# Designing a minibinder against an ArsR-family regulator

The target is a bacterial transcriptional regulator of the ArsR family, and the site is a mostly helical surface.

Target sequence: MTKKTESLSMDTLFELAEFFKFFGDTTRIRIIQILLDGEISVNEIAEKLQLEQSVVSHQLRILRTANLVKPRRVGRQIFYSQDDEHIGLIFRTGLSHILHKKEGV

Starting binder, 88 residues: SVEERLFRAMRRLFREGRSRNAALRELARILRRLIRENPGNLFLRYAYRLVRIALEDDDDDDFEDILRAIIDIKGIDYEDFYRRYLAQ

The target site combines a hydrophobic and acidic stretch (Phe14, Glu15, Glu18, Phe22) with a segment carrying His58, Arg61, Ile62, Arg64 and Thr65. Asn67 lies in a loop and Arg73 in a strand. All structures and effects described here come from computation, not experiment. Each step mutates the template, meaning the best binder so far.

## Helix 3 and its neighbours

Step 1 makes I53V, shortening an isoleucine that rests against target Arg64 and Thr65. The mutation is predicted to impair binding. Valine reaches only Arg64, and binder Tyr46 also loses Thr65, so poorer coverage of that threonine is the likely cost.

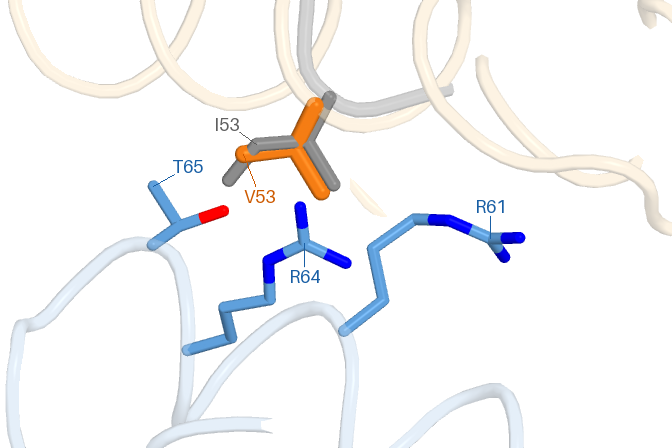
I53V beside target Arg61, Arg64 and Thr65, with the old side chain gray, the new one orange and target residues blue. Here and below, any dashes link polar atoms that lie close in one sampled model; the description keeps to bonds found in a majority of the models.

Step 2 is Y46W/E56Q/D59S. Binder Tyr46 touches target Phe22 and Thr65, while Glu56 and Asp59 form salt bridges to target Arg64 and Arg61, respectively. The variant underperforms in silico. Tryptophan adds contact with target Ala66, but both salt bridges disappear, which may outweigh the gain.

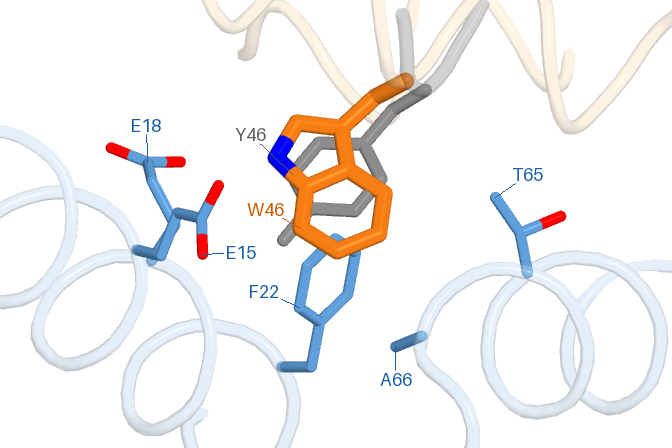
Y46W near target Phe22, Thr65 and Ala66.

Step 3 combines L50A/E56D/D57E. Binder Leu50 lies against target Arg61 and Thr65; Glu56 pairs with target Arg64, and Asp57 with Arg64 and Arg73. By the model, this design is more likely to bind, and it becomes the template. Glu57 keeps both bridges and adds packing, Asp56 disengages, and Ala50 only grazes Thr65. Binder Ala69 now meets target Arg61 and Asp72 leans on target His58, suggesting that helix 4 sits closer, though no single mutation can be credited.

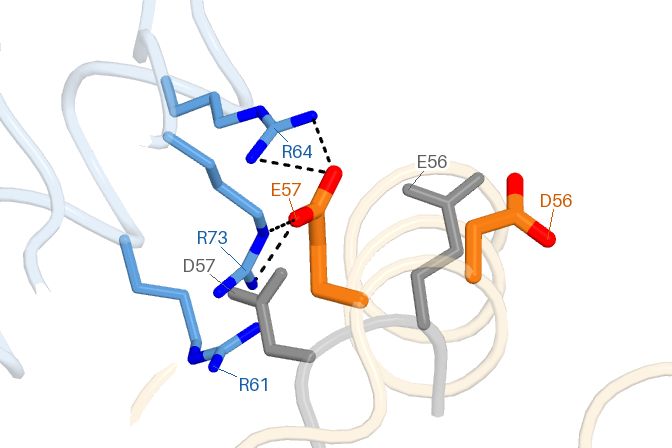
D57E and E56D with target Arg61, Arg64 and Arg73.

In step 4, R45M/A50K/D72E, binder Arg45 and Ala50 start out brushing target Glu15 and Thr65, while Asp72 hydrogen-bonds to target His58 and touches Ile62. The result is far less likely to bind, by the model. No reliable complex emerges, so contacts cannot explain it; a lysine near the target's arginines is one suspect.

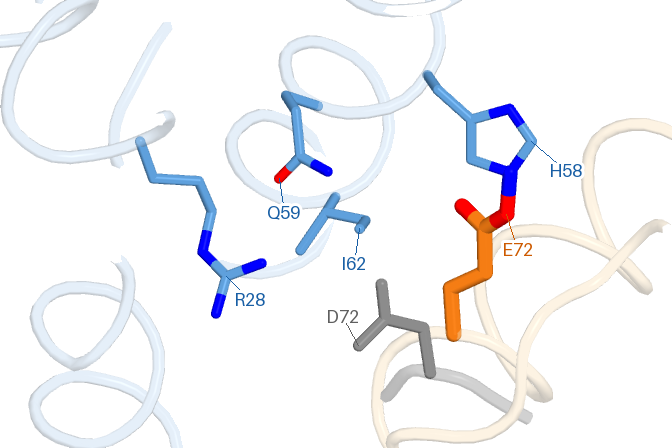
D72E near target His58, Gln59 and Ile62.

Step 5 introduces Y46H/R49Y/A54S. Binder Tyr46 covers target Phe22 and Thr65, Arg49 hydrogen-bonds to target Asn67 and the backbone of Arg64 and Thr65, and Ala54 has no lasting partner. These mutations are predicted to impair binding severely. The binder's placement becomes uncertain, plausibly because tyrosine cannot reproduce arginine's hydrogen bonds and histidine offers less nonpolar surface.

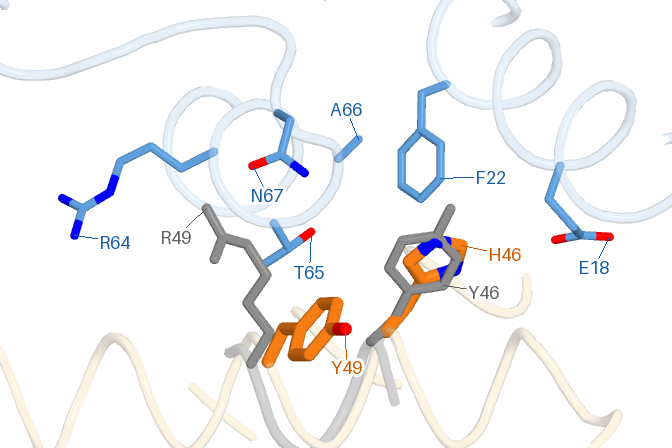
Y46H and R49Y with target Phe22, Arg64, Thr65 and Asn67.

Step 6, I53F/D59H/I66M, alters binder Ile53, which contacts target Arg64; Asp59, which skims target Arg73 and Ile78; and Ile66, which meets target Arg61. It underperforms greatly in silico. The model finds no dependable arrangement, perhaps because the longer side chains crowd the interface.

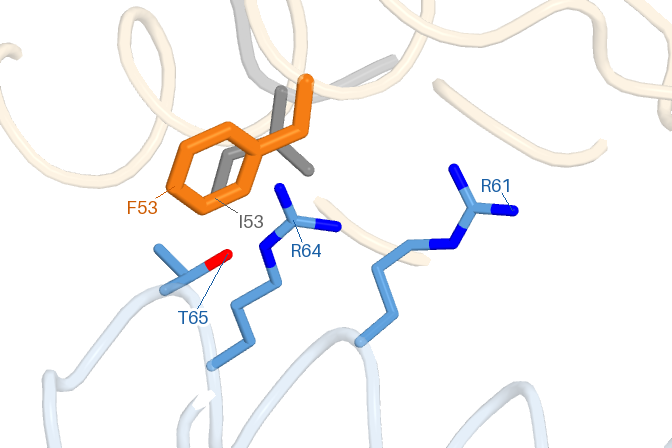
I53F beside target Arg61, Arg64 and Thr65.

## Helix 4, the loop and the ends of helix 3

Step 7 makes A69V in helix 4, where the alanine touches target Arg61. This is predicted to improve binding and is carried forward. Valine keeps Arg61 and also reaches target His58, although binder Arg68 loses its packing there. The branched side chain probably fills space that alanine leaves open.

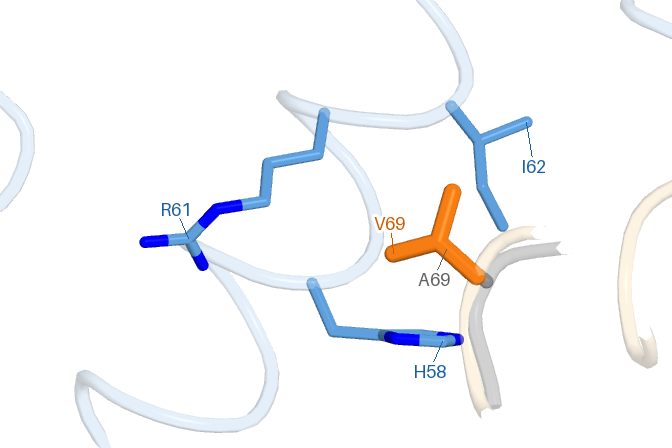
A69V with target His58, Arg61 and Ile62.

Step 8 is L42I/E57D/D61V. Binder Leu42 lies on target Phe14, Glu15 and Glu18, Glu57 bridges target Arg64 and Arg73, and binder Asp61 pairs with target Arg61. The combination outperforms the template in silico and replaces it. Ile42 keeps the same partners, Val61 rests against Arg61, and Asp57 bridges all three arginines. Arg61 may benefit from having both a charge partner and nonpolar cover.

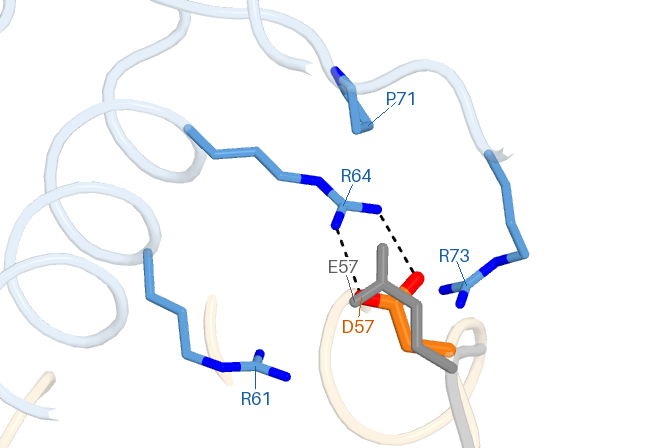
E57D among target Arg61, Arg64, Pro71 and Arg73.

Step 9, I42L, restores leucine where isoleucine contacts target Phe14, Glu15 and Glu18. Predicted binding is essentially unchanged, and Ile42 stays. Leucine misses Phe14, and binder Arg45 loses its bridge to Glu15, suggesting that neither contact is decisive.

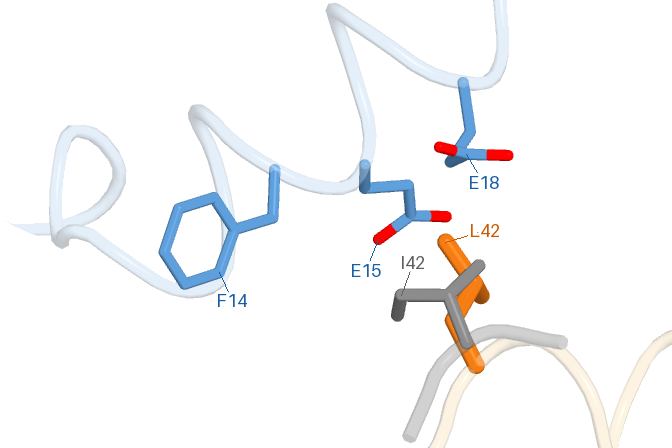
I42L against target Phe14, Glu15 and Glu18.

Step 10 applies A50V/V61D/R84E. Binder Ala50 lightly touches target Thr65, Val61 covers target Arg61, and Arg84 makes no stable contact. By the model, the variant is less likely to bind. Val50 presses on Thr65, Asp61 regains its salt bridge and Glu84 stays unengaged, so the contacts do not explain the decline.

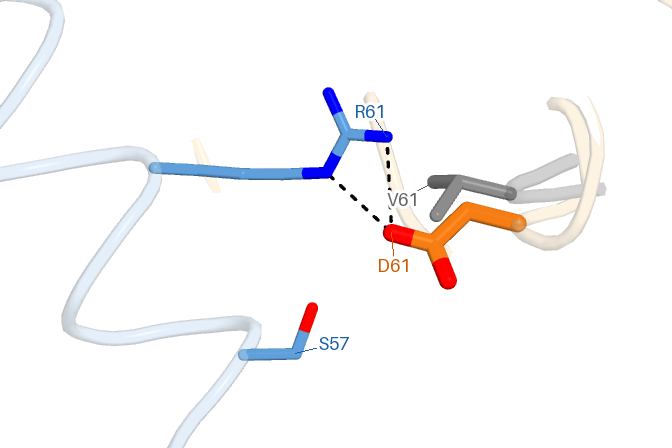
V61D beside target Ser57 and Arg61.

Step 11, D57E, lengthens the aspartate that bridges target Arg61, Arg64 and Arg73. It performs about equally in silico, and the template keeps Asp57. Glutamate holds only Arg64, but binder Asp60 picks up Arg73, which may compensate. Since reversals at binder positions 42 and 57 each matter little, D61V is the likeliest source of the gain in step 8.

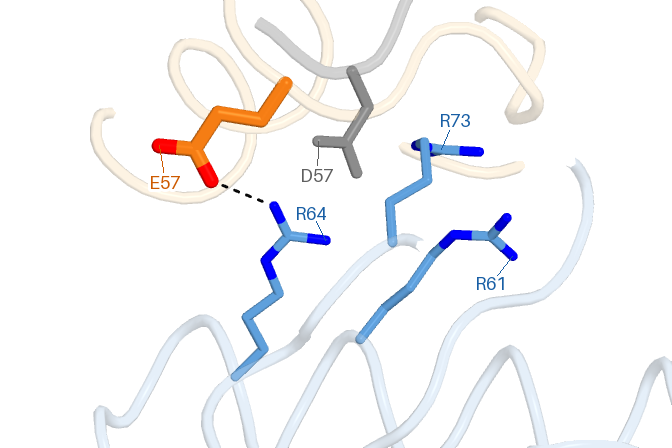
D57E with target Arg61, Arg64 and Arg73.

## The middle of helix 3, opposite target Thr65

Step 12 makes I42L/R49K/I53V. Binder Ile42 contacts target Phe14, Glu15 and Glu18, Arg49 bonds to the target's backbone and Asn67, and Ile53 covers target Arg64 and Thr65. The set is predicted to impair binding. Leu42 keeps its partners, but Lys49 loses the backbone bonds while retaining Asn67, and Val53 again loses Thr65. Positive charge alone may not replace arginine's forked group of donors, though I53V is unfavorable even by itself.

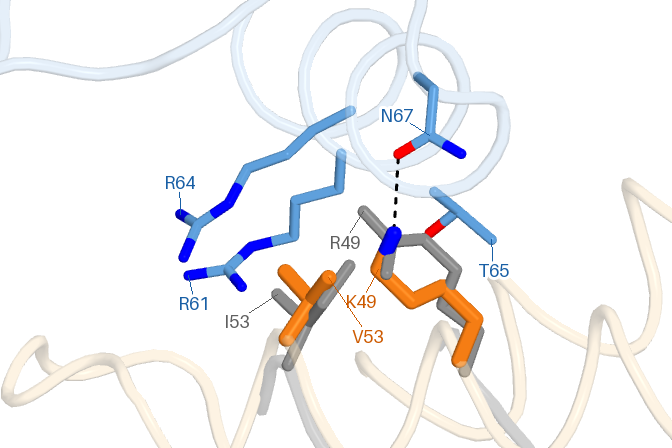
R49K and I53V near target Arg64, Thr65 and Asn67.

Step 13, R49I/V61L/R68K, replaces the same hydrogen-bonding arginine, the valine on target Arg61, and an arginine grazing target His58. This design underperforms in silico. Ile49 touches target Thr65 without hydrogen bonds, Leu61 hardly reaches Arg61, and Lys68 remains marginal. The lost bonds and looser packing could both contribute.

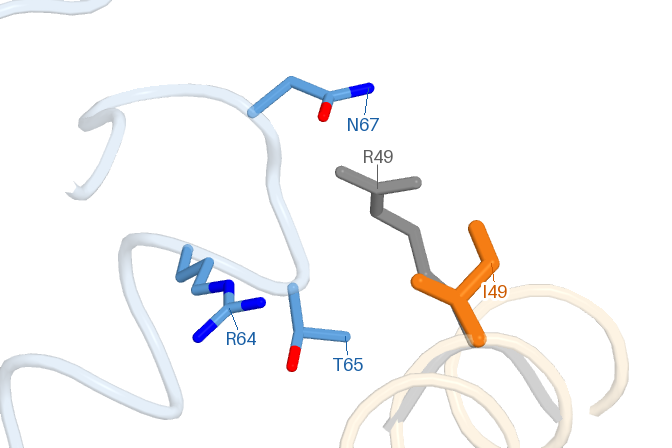
R49I with target Arg64, Thr65 and Asn67.

Step 14 is Y46L/R49I/A50G. All three original residues face target Thr65, with Tyr46 also on target Phe22 and Arg49 supplying hydrogen bonds. The model makes binding far less likely and cannot place the binder with confidence. Step 13 also contains R49I and suffers less, so losing the aromatic ring or putting flexible glycine in a helix probably adds damage.

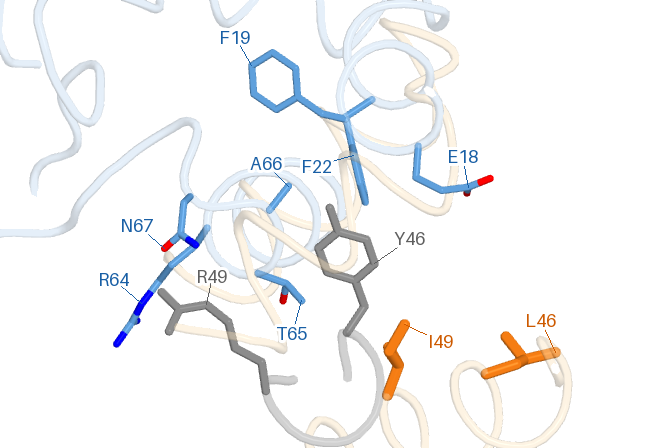
Y46L and R49I, overlaid on the earlier design's pose, near target Phe22, Thr65 and Asn67.

Step 15, Y46F/R49Q/I66D, changes the tyrosine on target Phe22 and Thr65, the backbone-binding arginine, and the isoleucine on target Arg61. A large impairment of binding is predicted. Without a trustworthy complex the cause is unclear, but glutamine's shorter reach and a charge at a packing position are both candidates.

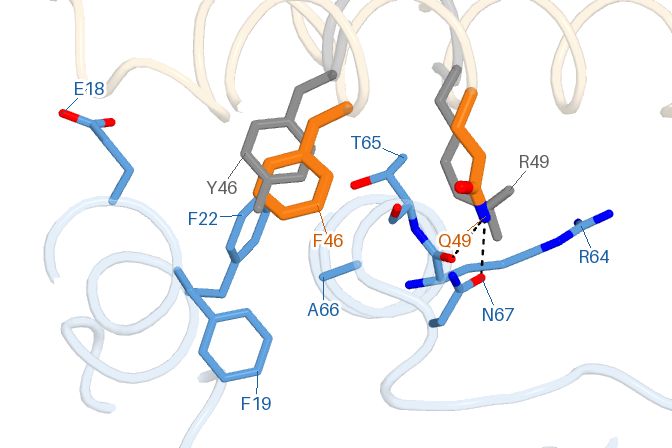
Y46F and R49Q near target Phe22, Arg64, Thr65 and Asn67.

Step 16 combines R49L/D57S/I66A. Binder Arg49 bonds to target Arg64, Thr65 and Asn67, Asp57 bridges the three target arginines, and Ile66 contacts target Arg61. The variant underperforms by a wide margin in silico. Leu49 only skims Thr65, Ser57 and Ala66 disengage, and binder Val69 and Ile73 lose contacts too. Removing polar and nonpolar anchors together appears to loosen helix 4 as well.

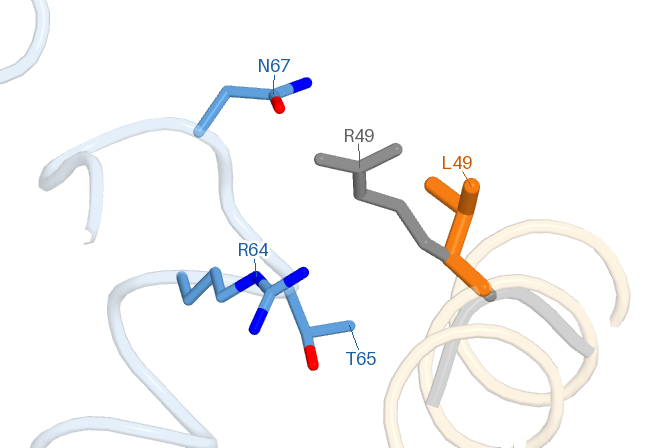
R49L beside target Arg64, Thr65 and Asn67.

## The whole interface

The best design is the template from step 8, carrying L42I/L50A/E56D/D61V/A69V. By the model, it is far more likely to bind than the start, and its interface is predicted with confidence.

Final sequence: SVEERLFRAMRRLFREGRSRNAALRELARILRRLIRENPGNIFLRYAYRAVRIALDDDDDVDFEDILRVIIDIKGIDYEDFYRRYLAQ

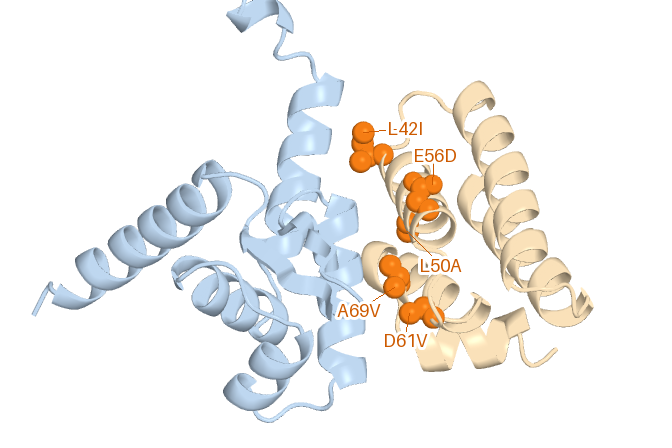
The final complex, with the target pale blue, the binder pale orange and side chains that differ from the start as orange spheres.

The predictions favor a binder whose helix 3 surrounds target Thr65: Tyr46 also covering target Phe22, Arg49 bonding to the target's backbone and Asn67, and Ile53 extending to target Arg64. Binder position 57 suits either acid facing the target's arginines, position 42 accepts isoleucine or leucine, and the best designs have alanine at 50.

They also favor nonpolar cover for target Arg61 from binder Val61, Ile66 and Val69, with Val69 the only gain shown in isolation. Binder Asp72 supplies a hydrogen bond to target His58, and Ile73 covers target Phe22 and Ile62.

They disfavor shortening binder Ile53 and, on the evidence of combined mutations only, replacing Tyr46, Arg49 or Ile66, or removing several acids from around the end of helix 3.